# Editing a nanobody against a ubiquinone biosynthesis O-methyltransferase

Target, a ubiquinone biosynthesis O-methyltransferase from Bacillaceae: MVYNKMAGVYDRFMENAPYDQWTSFTKELLTIYQPNPNAIIDLGCGTGQITLLLAKLGFEMTGVDFASDMLSIAQQRASEENIAVQWIQQDLNALETGKTYDVAISYCDVMNYITKEDELQQVFSNVYQTLSKEGLFLFDVHAISYVENDLQDNTFSEMYEDMGYVWFCDAGTYHGEMYHDMTFFVKDKEQYERFDEQHHQRTFPTKDYLTWLRNVGFDIIGICSDFDTTFISPEQADQSQRIFIICRK

Starting nanobody, numbered sequentially rather than by an antibody scheme: QVQLQESGGGLVQPGGSLRLSCAASGLSGGFSRVSWYRQAPGKERELVATTSPNSGNIQYADSVKGRFTISRDNAKNTVSLQMNSLKPEDTAVYYCNLQVFRYTGSDDYWGQGTQVTVSS

The two are predicted to dock like this:
Amino acid sequence: MVYNKMAGVYDRFMENAPYDQWTSFTKELLTIYQPNPNAIIDLGCGTGQITLLLAKLGFEMTGVDFASDMLSIAQQRASEENIAVQWIQQDLNALETGKTYDVAISYCDVMNYITKEDELQQVFSNVYQTLSKEGLFLFDVHAISYVENDLQDNTFSEMYEDMGYVWFCDAGTYHGEMYHDMTFFVKDKEQYERFDEQHHQRTFPTKDYLTWLRNVGFDIIGICSDFDTTFISPEQADQSQRIFIICRK
Amino acid sequence: QVQLQESGGGLVQPGGSLRLSCAASGLSGGFSRVSWYRQAPGKERELVATTSPNSGNIQYADSVKGRFTISRDNAKNTVSLQMNSLKPEDTAVYYCNLQVFRYTGSDDYWGQGTQVTVSS
């Protein structure tokens, strides 16, 4: 089997991401709002790091991603840990799994990759349909102020002993829109390999997310920021960095 | 490992001035967002001043606006807070905060704090 080498390099850069914070956040909220879920779906699961952490806690997990090379890594990781997870390759715009779930999660700003309002509302509708009655939907997005005040039109870089990157974040034409140009350098023995990625994201004011979720039929349970499980107002959320929205079918 | 060291605190009379400094070591890149926070006894920590990455946009708490000036020196990995016209209500422990923005999210680093006491 041939991996996409870029997916493996991406996963290496992500290896110290605080996935345990997503896991702890999820466990705490599920204890209160969905304590005994039968099945959980991870929408945009990538290489499966959060999916597998939750599976280790005893949850029955399904992972969905568009990228087959991400799912190949996720499946390999699950096999190495002897954990059974169903992996599904689908676009969230066309999500149809043939079963319902008590919880849907979408973490690590996956929803920000859906840059058109009508497509995002269609994805929310698809998530609504995949949930059982009283099912819970938890997701995170970048806060609008973080994007507009801190990220847009800035360049970020880091150099480590054996790898580095340069990240250009350019504003688009819409509020909250970003074009990410990433160049990675990874030392392989005596040479550096260069990898380039371009990503397109958009975030929206918190009130817009709430309006669209309610229009689909969700009840809003609460809004959190930055892994704190205390509920906050939409105005406070807009001034944070990472917003979590918790809603119920 | 990123570490922050604050200095410049102390006792000063009302109307006096102090300059706080924060030196960073162990960075693998530049600063992204740099801030000063303070915590008075029995109160929650509050933002005093912050400066955005690379743009020089600066925000101050209303209670210090016009009296305090934040500045940064990216070449020396230092940030300063010039505090003028000090008042007793400015008495607090002052903390330097550095955020490093990464594609995967940001990390926060905090200094241990430096005491500022304004009293006659």
């Amino acid at each position: 089997m041939v991996y996409n080498k870029m997916a493996g390099v991406y996963d290496r850069f992500m290896e110290n991401a605080p996935y345990d914070q997503w896991t702890s956040f999820t466990k705490e909220l599920l204890t209160i709002y969905q304590p005994n879920p039968n099945a959980i779906i991870d929408l945009g699961c990538g290489t499966g790091q959060i999916t597998l952490l939750l599976a280790k806690l005893g949850f029955e997990m399904t992972g969905v991603d568009f990228a087959s090379d991400m799912l190949s890594i996720a499946q390999q990781r699950a096999s190495e840990e002897n954990i059974a997870v169903q992996w599904i390759q689908q676009d969230l715009n066309a999500l149809e799994t043939g079963k319902t779930y008590d919880v849907a999660i979408s973490y690590c700003d996956v929803m920000n990759y859906i840059t058109k309002e009508d497509e995002l509302q269609q994805v929310f509708s698809n998530v609504y349909q995949t949930l059982s009655k009283e099912g819970l939907f938890l997701f995170d997005v970048h806060a609008i102020s973080y994007v507009e005040n801190d990220l847009q039109d800035n360049t970020f870089s880091e150099m480590y002993e054996d790898m580095g990157y340069v990240w250009f974040c350019d504003a688009g034409t819409y509020h909250g829109e970003m074009y990410h140009d990433m160049t990675f350098f990874v030392k392989d023995k005596e040479q550096y390999e260069r990898f380039d990625e371009q990503h397109h994201q958009r975030t929206f004011p918190t009130k817009d997310y709430l309006t669209w979720l309610r229009n689909v039929g969700f009840d809003i349970i609460g809004i959190c920021s930055d892994f704190d499980t205390t509920f906050i107002s939409p105005e406070q959320a807009d001034q944070s960095q990472r917003i979590f929205i918790i809603c119920r079918k | 490992q990123v570490q922050l060291q604050e200095s410049g605190g102390g006792l000063v009379q009302p109307g006096g001035s102090l300059r706080l400094s924060c030196a960073a070591s162990g960075l693998s890149g530049g600063f992204s967002r740099v801030s000063w926070y303070r915590q008075a006894p029995g109160k929650e920590r509050e933002l005093v001043a912050t400066t955005s990455p690379n743009s020089g946009n600066i925000q101050y708490a209303d209670s210090v606006k016009g009296r305090f000036t934040i500045s940064r020196d990216n070449a020396k990995n230092t940030v300063s807070l010039q505090m003028n016209s000090l008042k007793p209500e400015d008495t607090a422990v002052y903390y330097c905060n550095l955020q490093v923005f990464r594609y995967t999210g940001s990390d926060d680093y905090w200094g241990q704090g430096t005491q500022v006491t304004v009293s006659s």

All structures and outcomes here are computed predictions, with no laboratory measurement behind them.

## 1. Does S28->T/F101->I/Y103->I improve predicted binding to the target?

Yes, and this becomes the running best. In CDR3, I101 keeps the phenylalanine's contacts with target Y146, D150, L151 and F156 and adds W167. I103 gives up the tyrosine's hydrogen bond to target Y113 and contacts with H180, M182 and H199. It stays against W167, meets F13, M14 and Y165, and bonds to Y165 through its backbone.

In CDR1, T28 hydrogen-bonds to target E158, where serine touched M159 and Y160. Branched aliphatic side chains may fit this largely aromatic surface better than rings do, but no single edit can take the credit.

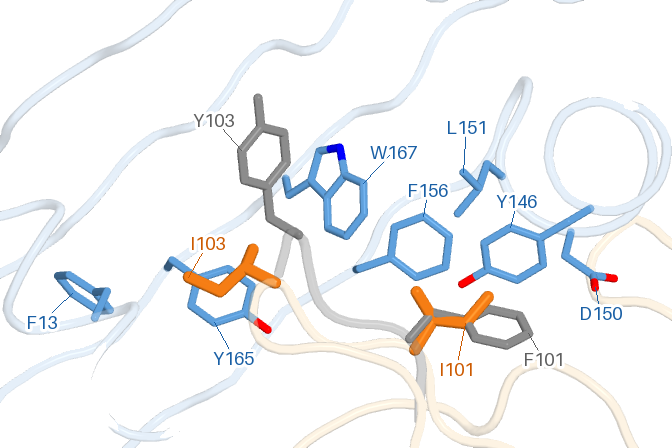
Y103->I and F101->I, with old side chains gray, new ones orange, and target residues including F156, Y165 and W167 blue. Each close-up shows one of several predicted models, with close polar atoms joined by dashes; only those that persist from model to model count as bonds in the text.

## 2. Is predicted binding lower or higher after G56->R?

Higher, so the edit is carried forward. Glycine at this CDR2 position has no lasting contact with the target. Arginine reaches target D153 to form a salt bridge, and binder N54 settles against target N154. Pairing a positive charge with an acidic residue plausibly explains the gain.

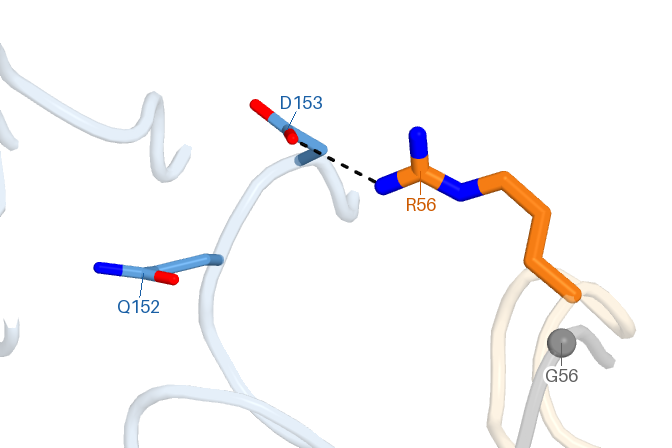
G56->R with target Q152 and D153.

## 3. Should I prioritize G29->D/N54->S/S106->T when choosing binders to make?

No, predicted binding falls, and the running best stands. D29 puts a negative charge near target E158, and neighboring binder T28 loses its hydrogen bonds to E158 and M159. S54 only grazes target N154, forfeiting the asparagine's bonds to D153 and N154. In CDR3, T106 gains a hydrogen bond to target Y146, but the combination is still worse, and this candidate alone cannot apportion the blame.

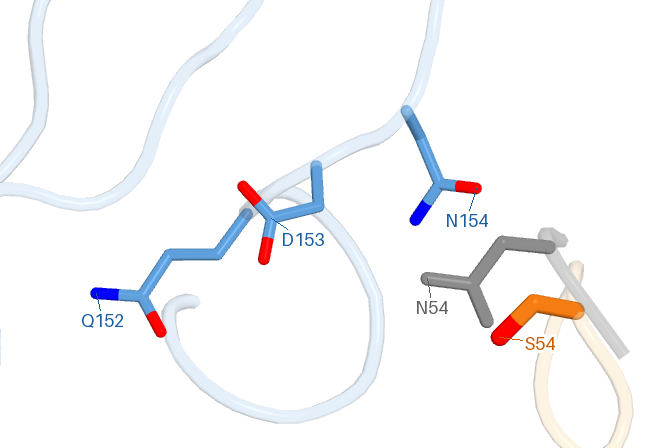
N54->S with target Q152, D153 and N154.

## 4. Can G29->D alone be regarded as beneficial for engaging the target?

No, it is predicted to be detrimental and is dropped. The CDR1 glycine only brushes target S157 and E158. Aspartate rests against S157 but again sits near the like charge of E158, and binder T28 again loses both hydrogen bonds. Repulsion, or the loss of glycine's flexibility, probably unsettles the loop. This edit could be enough to explain the previous candidate's decline.

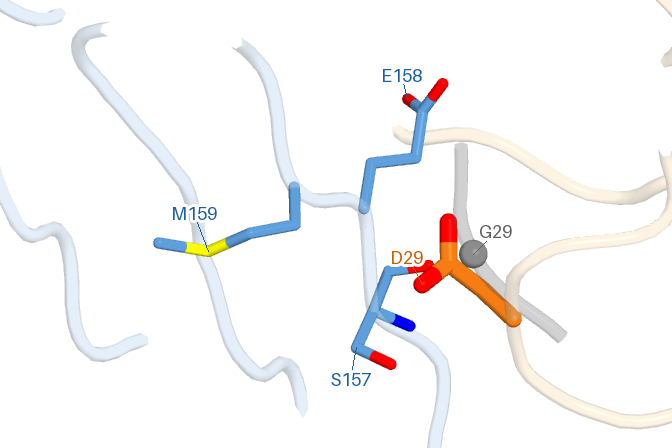
G29->D with target S157, E158 and M159.

## 5. Does N57->Y improve predicted binding?

No, it is roughly neutral and is not kept. The CDR2 asparagine hydrogen-bonds to target N149, while tyrosine lies against the same residue. One modest contact seems to replace another.

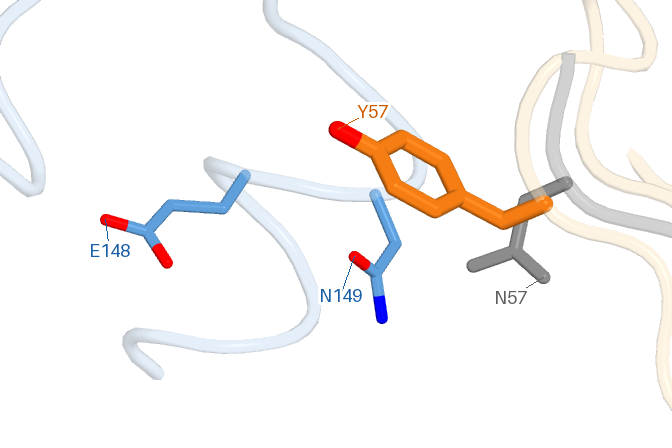
N57->Y with target E148 and N149.

## 6. Is modelled binding lower or higher after G30->S?

Neither; it is essentially the same, and glycine stays. This CDR1 position skims target S157, and serine adds only a faint contact with T155, apparently too little to matter.

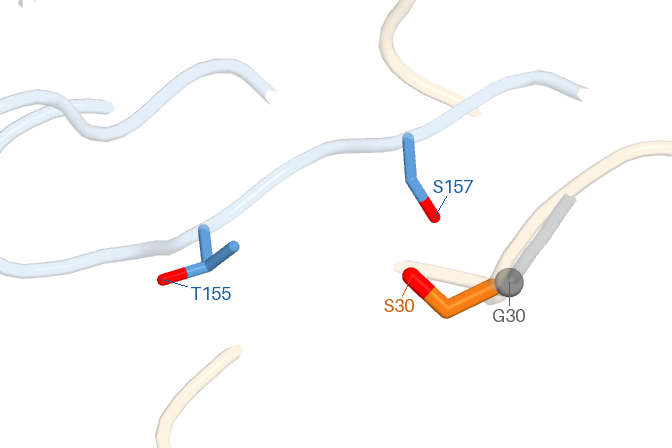
G30->S with target T155 and S157.

## 7. Should I prioritize Q99->T?

There is no particular reason to, as predicted binding is about unchanged. The CDR3 glutamine lies at the fringe of target Y146, D150 and Q241, and the shorter threonine just reaches Q241. Such light contacts seem cheap to lose. The running best keeps glutamine.

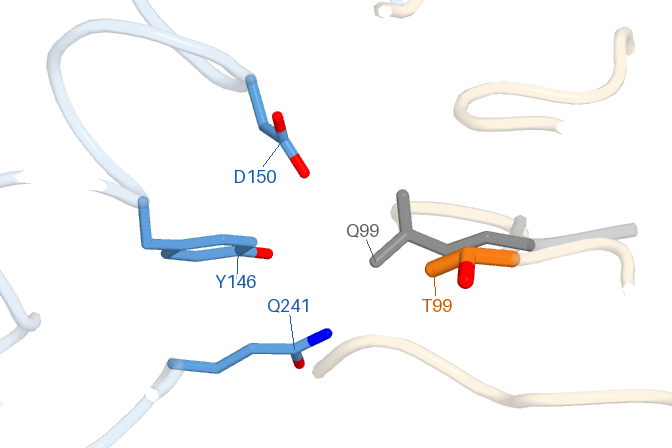
Q99->T with target Y146, D150 and Q241.

## 8. Can S106->P be considered beneficial?

Yes, the prediction improves, and proline joins the running best. Serine makes only glancing contact with target Y146 and Q241. Proline sits against Q241, and binder Q99 now hydrogen-bonds to that residue too. The ring offers a compact packing surface and restricts the backbone, which may hold CDR3 in a favorable shape.

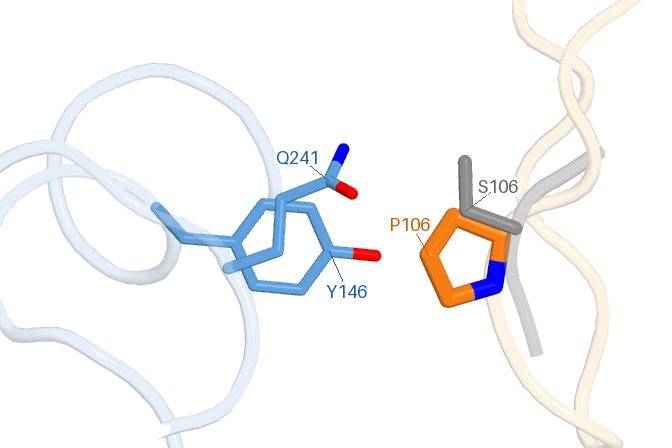
S106->P with target Y146 and Q241.

## 9. Does N57->Y improve predicted binding with P106 in place?

No, it is again roughly neutral and is left out. Here asparagine only grazes target N149, and tyrosine makes fuller contact. A ring against this polar residue appears to add little in either setting.

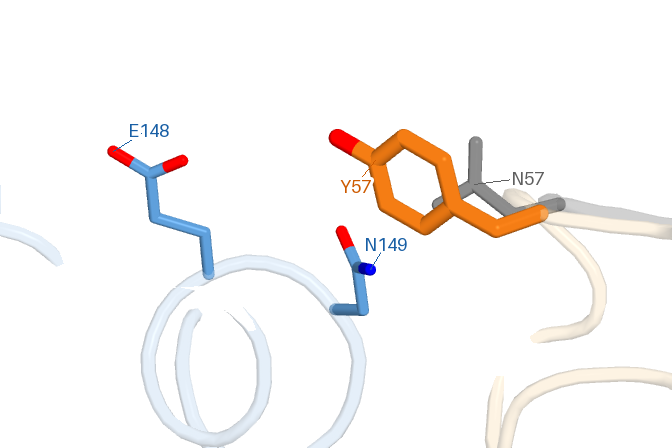
N57->Y with target E148 and N149.

## 10. Is predicted binding lower or higher after R102->D?

Much lower, so arginine stays. R102, in CDR3, lies along target E158 and forms a salt bridge with it. Aspartate still touches E158 but faces it with a like charge, and binder Q99 loses its bond to target Q241. Turning attraction into repulsion between the hydrophobic contacts of binder I101 and I103 is the likely cause.

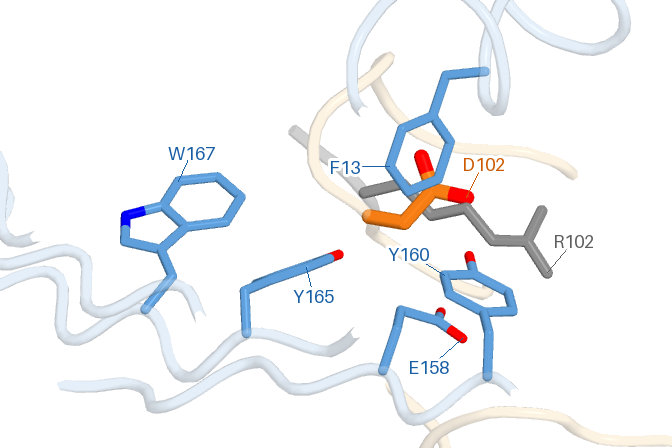
R102->D with target E158 and nearby F13, Y160, Y165 and W167.

## 11. Should I prioritize G30->S now that P106 is present?

Not particularly; expected binding is much the same, and the edit is set aside. Serine now makes a backbone-to-backbone hydrogen bond with target S157, which glycine only skims. A new bond in a model does not guarantee a better prediction.

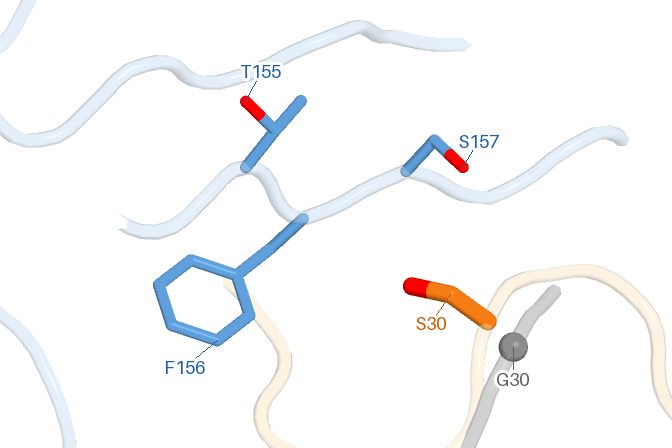
G30->S with target T155, F156 and S157.

## 12. Can S55->G/Q99->L/T104->S be regarded as beneficial?

No, the combination is predicted to be inconsequential and is not adopted. Position 55 in CDR2 has no steady contact as either residue. L99 replaces the hydrogen bond to target Q241 with packing. S104 keeps the threonine's contacts with target M14 and A17 but loses N16. Binder I103 also trades target F13, M14 and W167 for M182. These changes may each be minor, or they may offset one another.

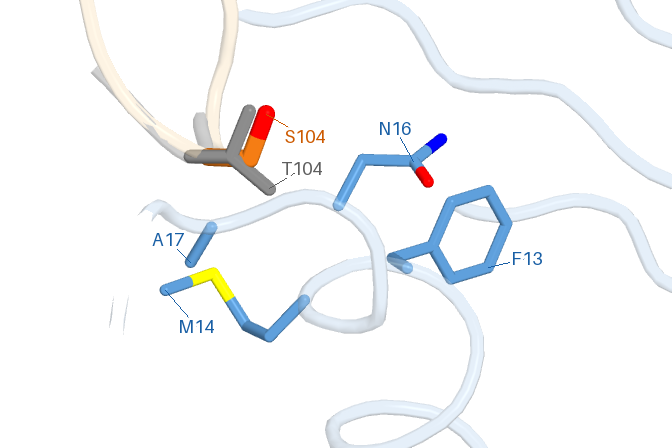
T104->S with target F13, M14, N16 and A17.

## 13. Does G30->A/I101->V/P106->G improve predicted binding?

No, it makes it far worse, and the running best is unchanged. A30 loses a faint contact with target S157. The shorter V101 keeps the hydrophobic partners but no longer reaches target D150. G106 has only a tenuous contact with target Q241, while binder Q99 loses its bond there and I103 leaves target M14. A looser CDR3 with less packing is a plausible reason, consistent with proline's earlier benefit, but the edits are not separated.

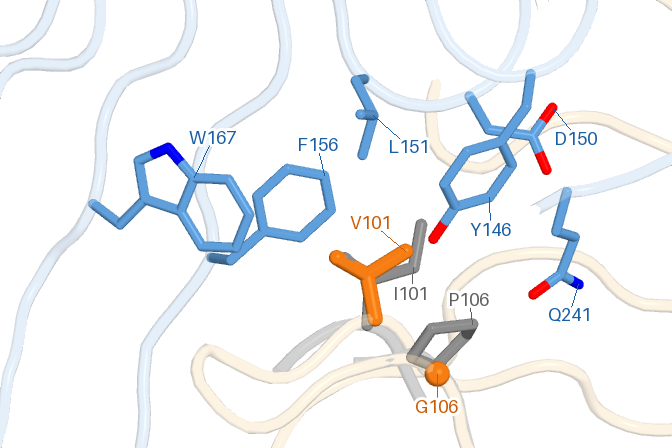
I101->V and P106->G with target Y146, D150, L151, F156, W167 and Q241.

## 14. Is computed binding lower or higher after P53->V?

Lower, so proline remains. Valine keeps this CDR2 position's contact with target D150 and adds a backbone hydrogen bond to it. Binder S52 and N54 gain contacts with target N149, but N54 stops packing against target N154. Farther away, binder T28 loses its bond to target M159, and I103 loses target F13. Proline may maintain a loop shape that seats the other loops well.

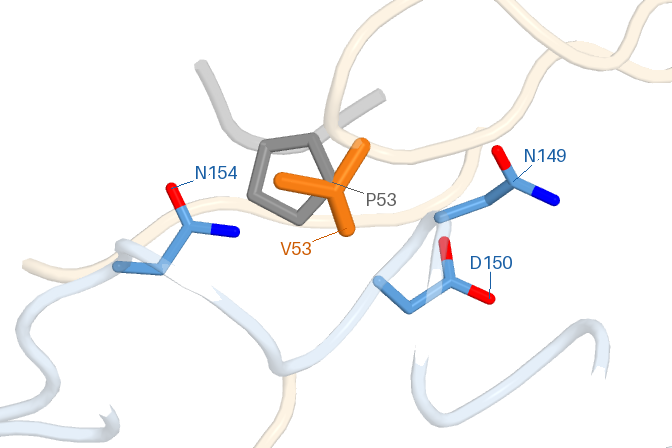
P53->V with target N149, D150 and N154.

## Which design comes out best?

Candidate 8 does, carrying S28->T/G56->R/F101->I/Y103->I/S106->P. Its predicted binding is far better than the start's, and its interface is modelled with confidence.

Final nanobody: QVQLQESGGGLVQPGGSLRLSCAASGLTGGFSRVSWYRQAPGKERELVATTSPNSRNIQYADSVKGRFTISRDNAKNTVSLQMNSLKPEDTAVYYCNLQVIRITGPDDYWGQGTQVTVSS

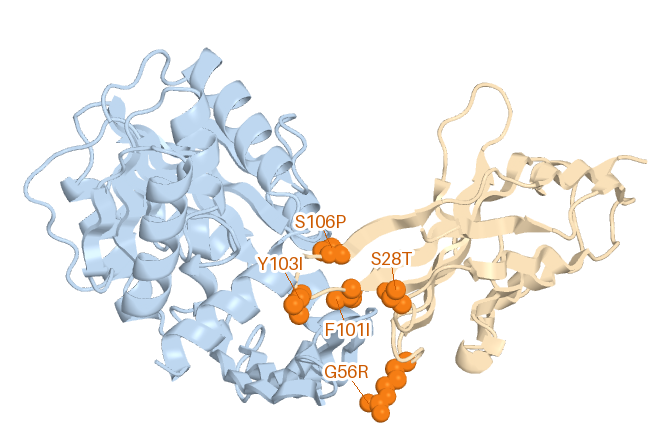
The whole final complex, with the target pale blue, the binder pale orange and the side chains that differ from the start as orange spheres.

## What does this target want from a binder?

The predictions favor a hydrophobic CDR3 core. Binder I101 covers target Y146, L151, F156 and W167, and I103 meets F13, M14, Y165 and W167, though both isoleucines arrive in a combined candidate. Binder T104 extends the contact to target M14, N16 and A17.

Around that core, they favor positive charges facing acidic residues, above all binder R102 against target E158. Binder R33 pairs with target D150 but is never varied. R56 also helps the prediction, although its bridge to target D153 is not among the final model's contacts. Binder T28 supplies hydrogen bonds to target E158 and M159, and prolines are favored at binder positions 53 and 106, probably for loop shape.

Binder positions 30, 57 and 99 tolerate the single edits tried, without gain. The predictions argue against aspartate near target E158, at binder position 29 or 102, and against replacing P53 with valine or combining a smaller residue at 101 with glycine at 106.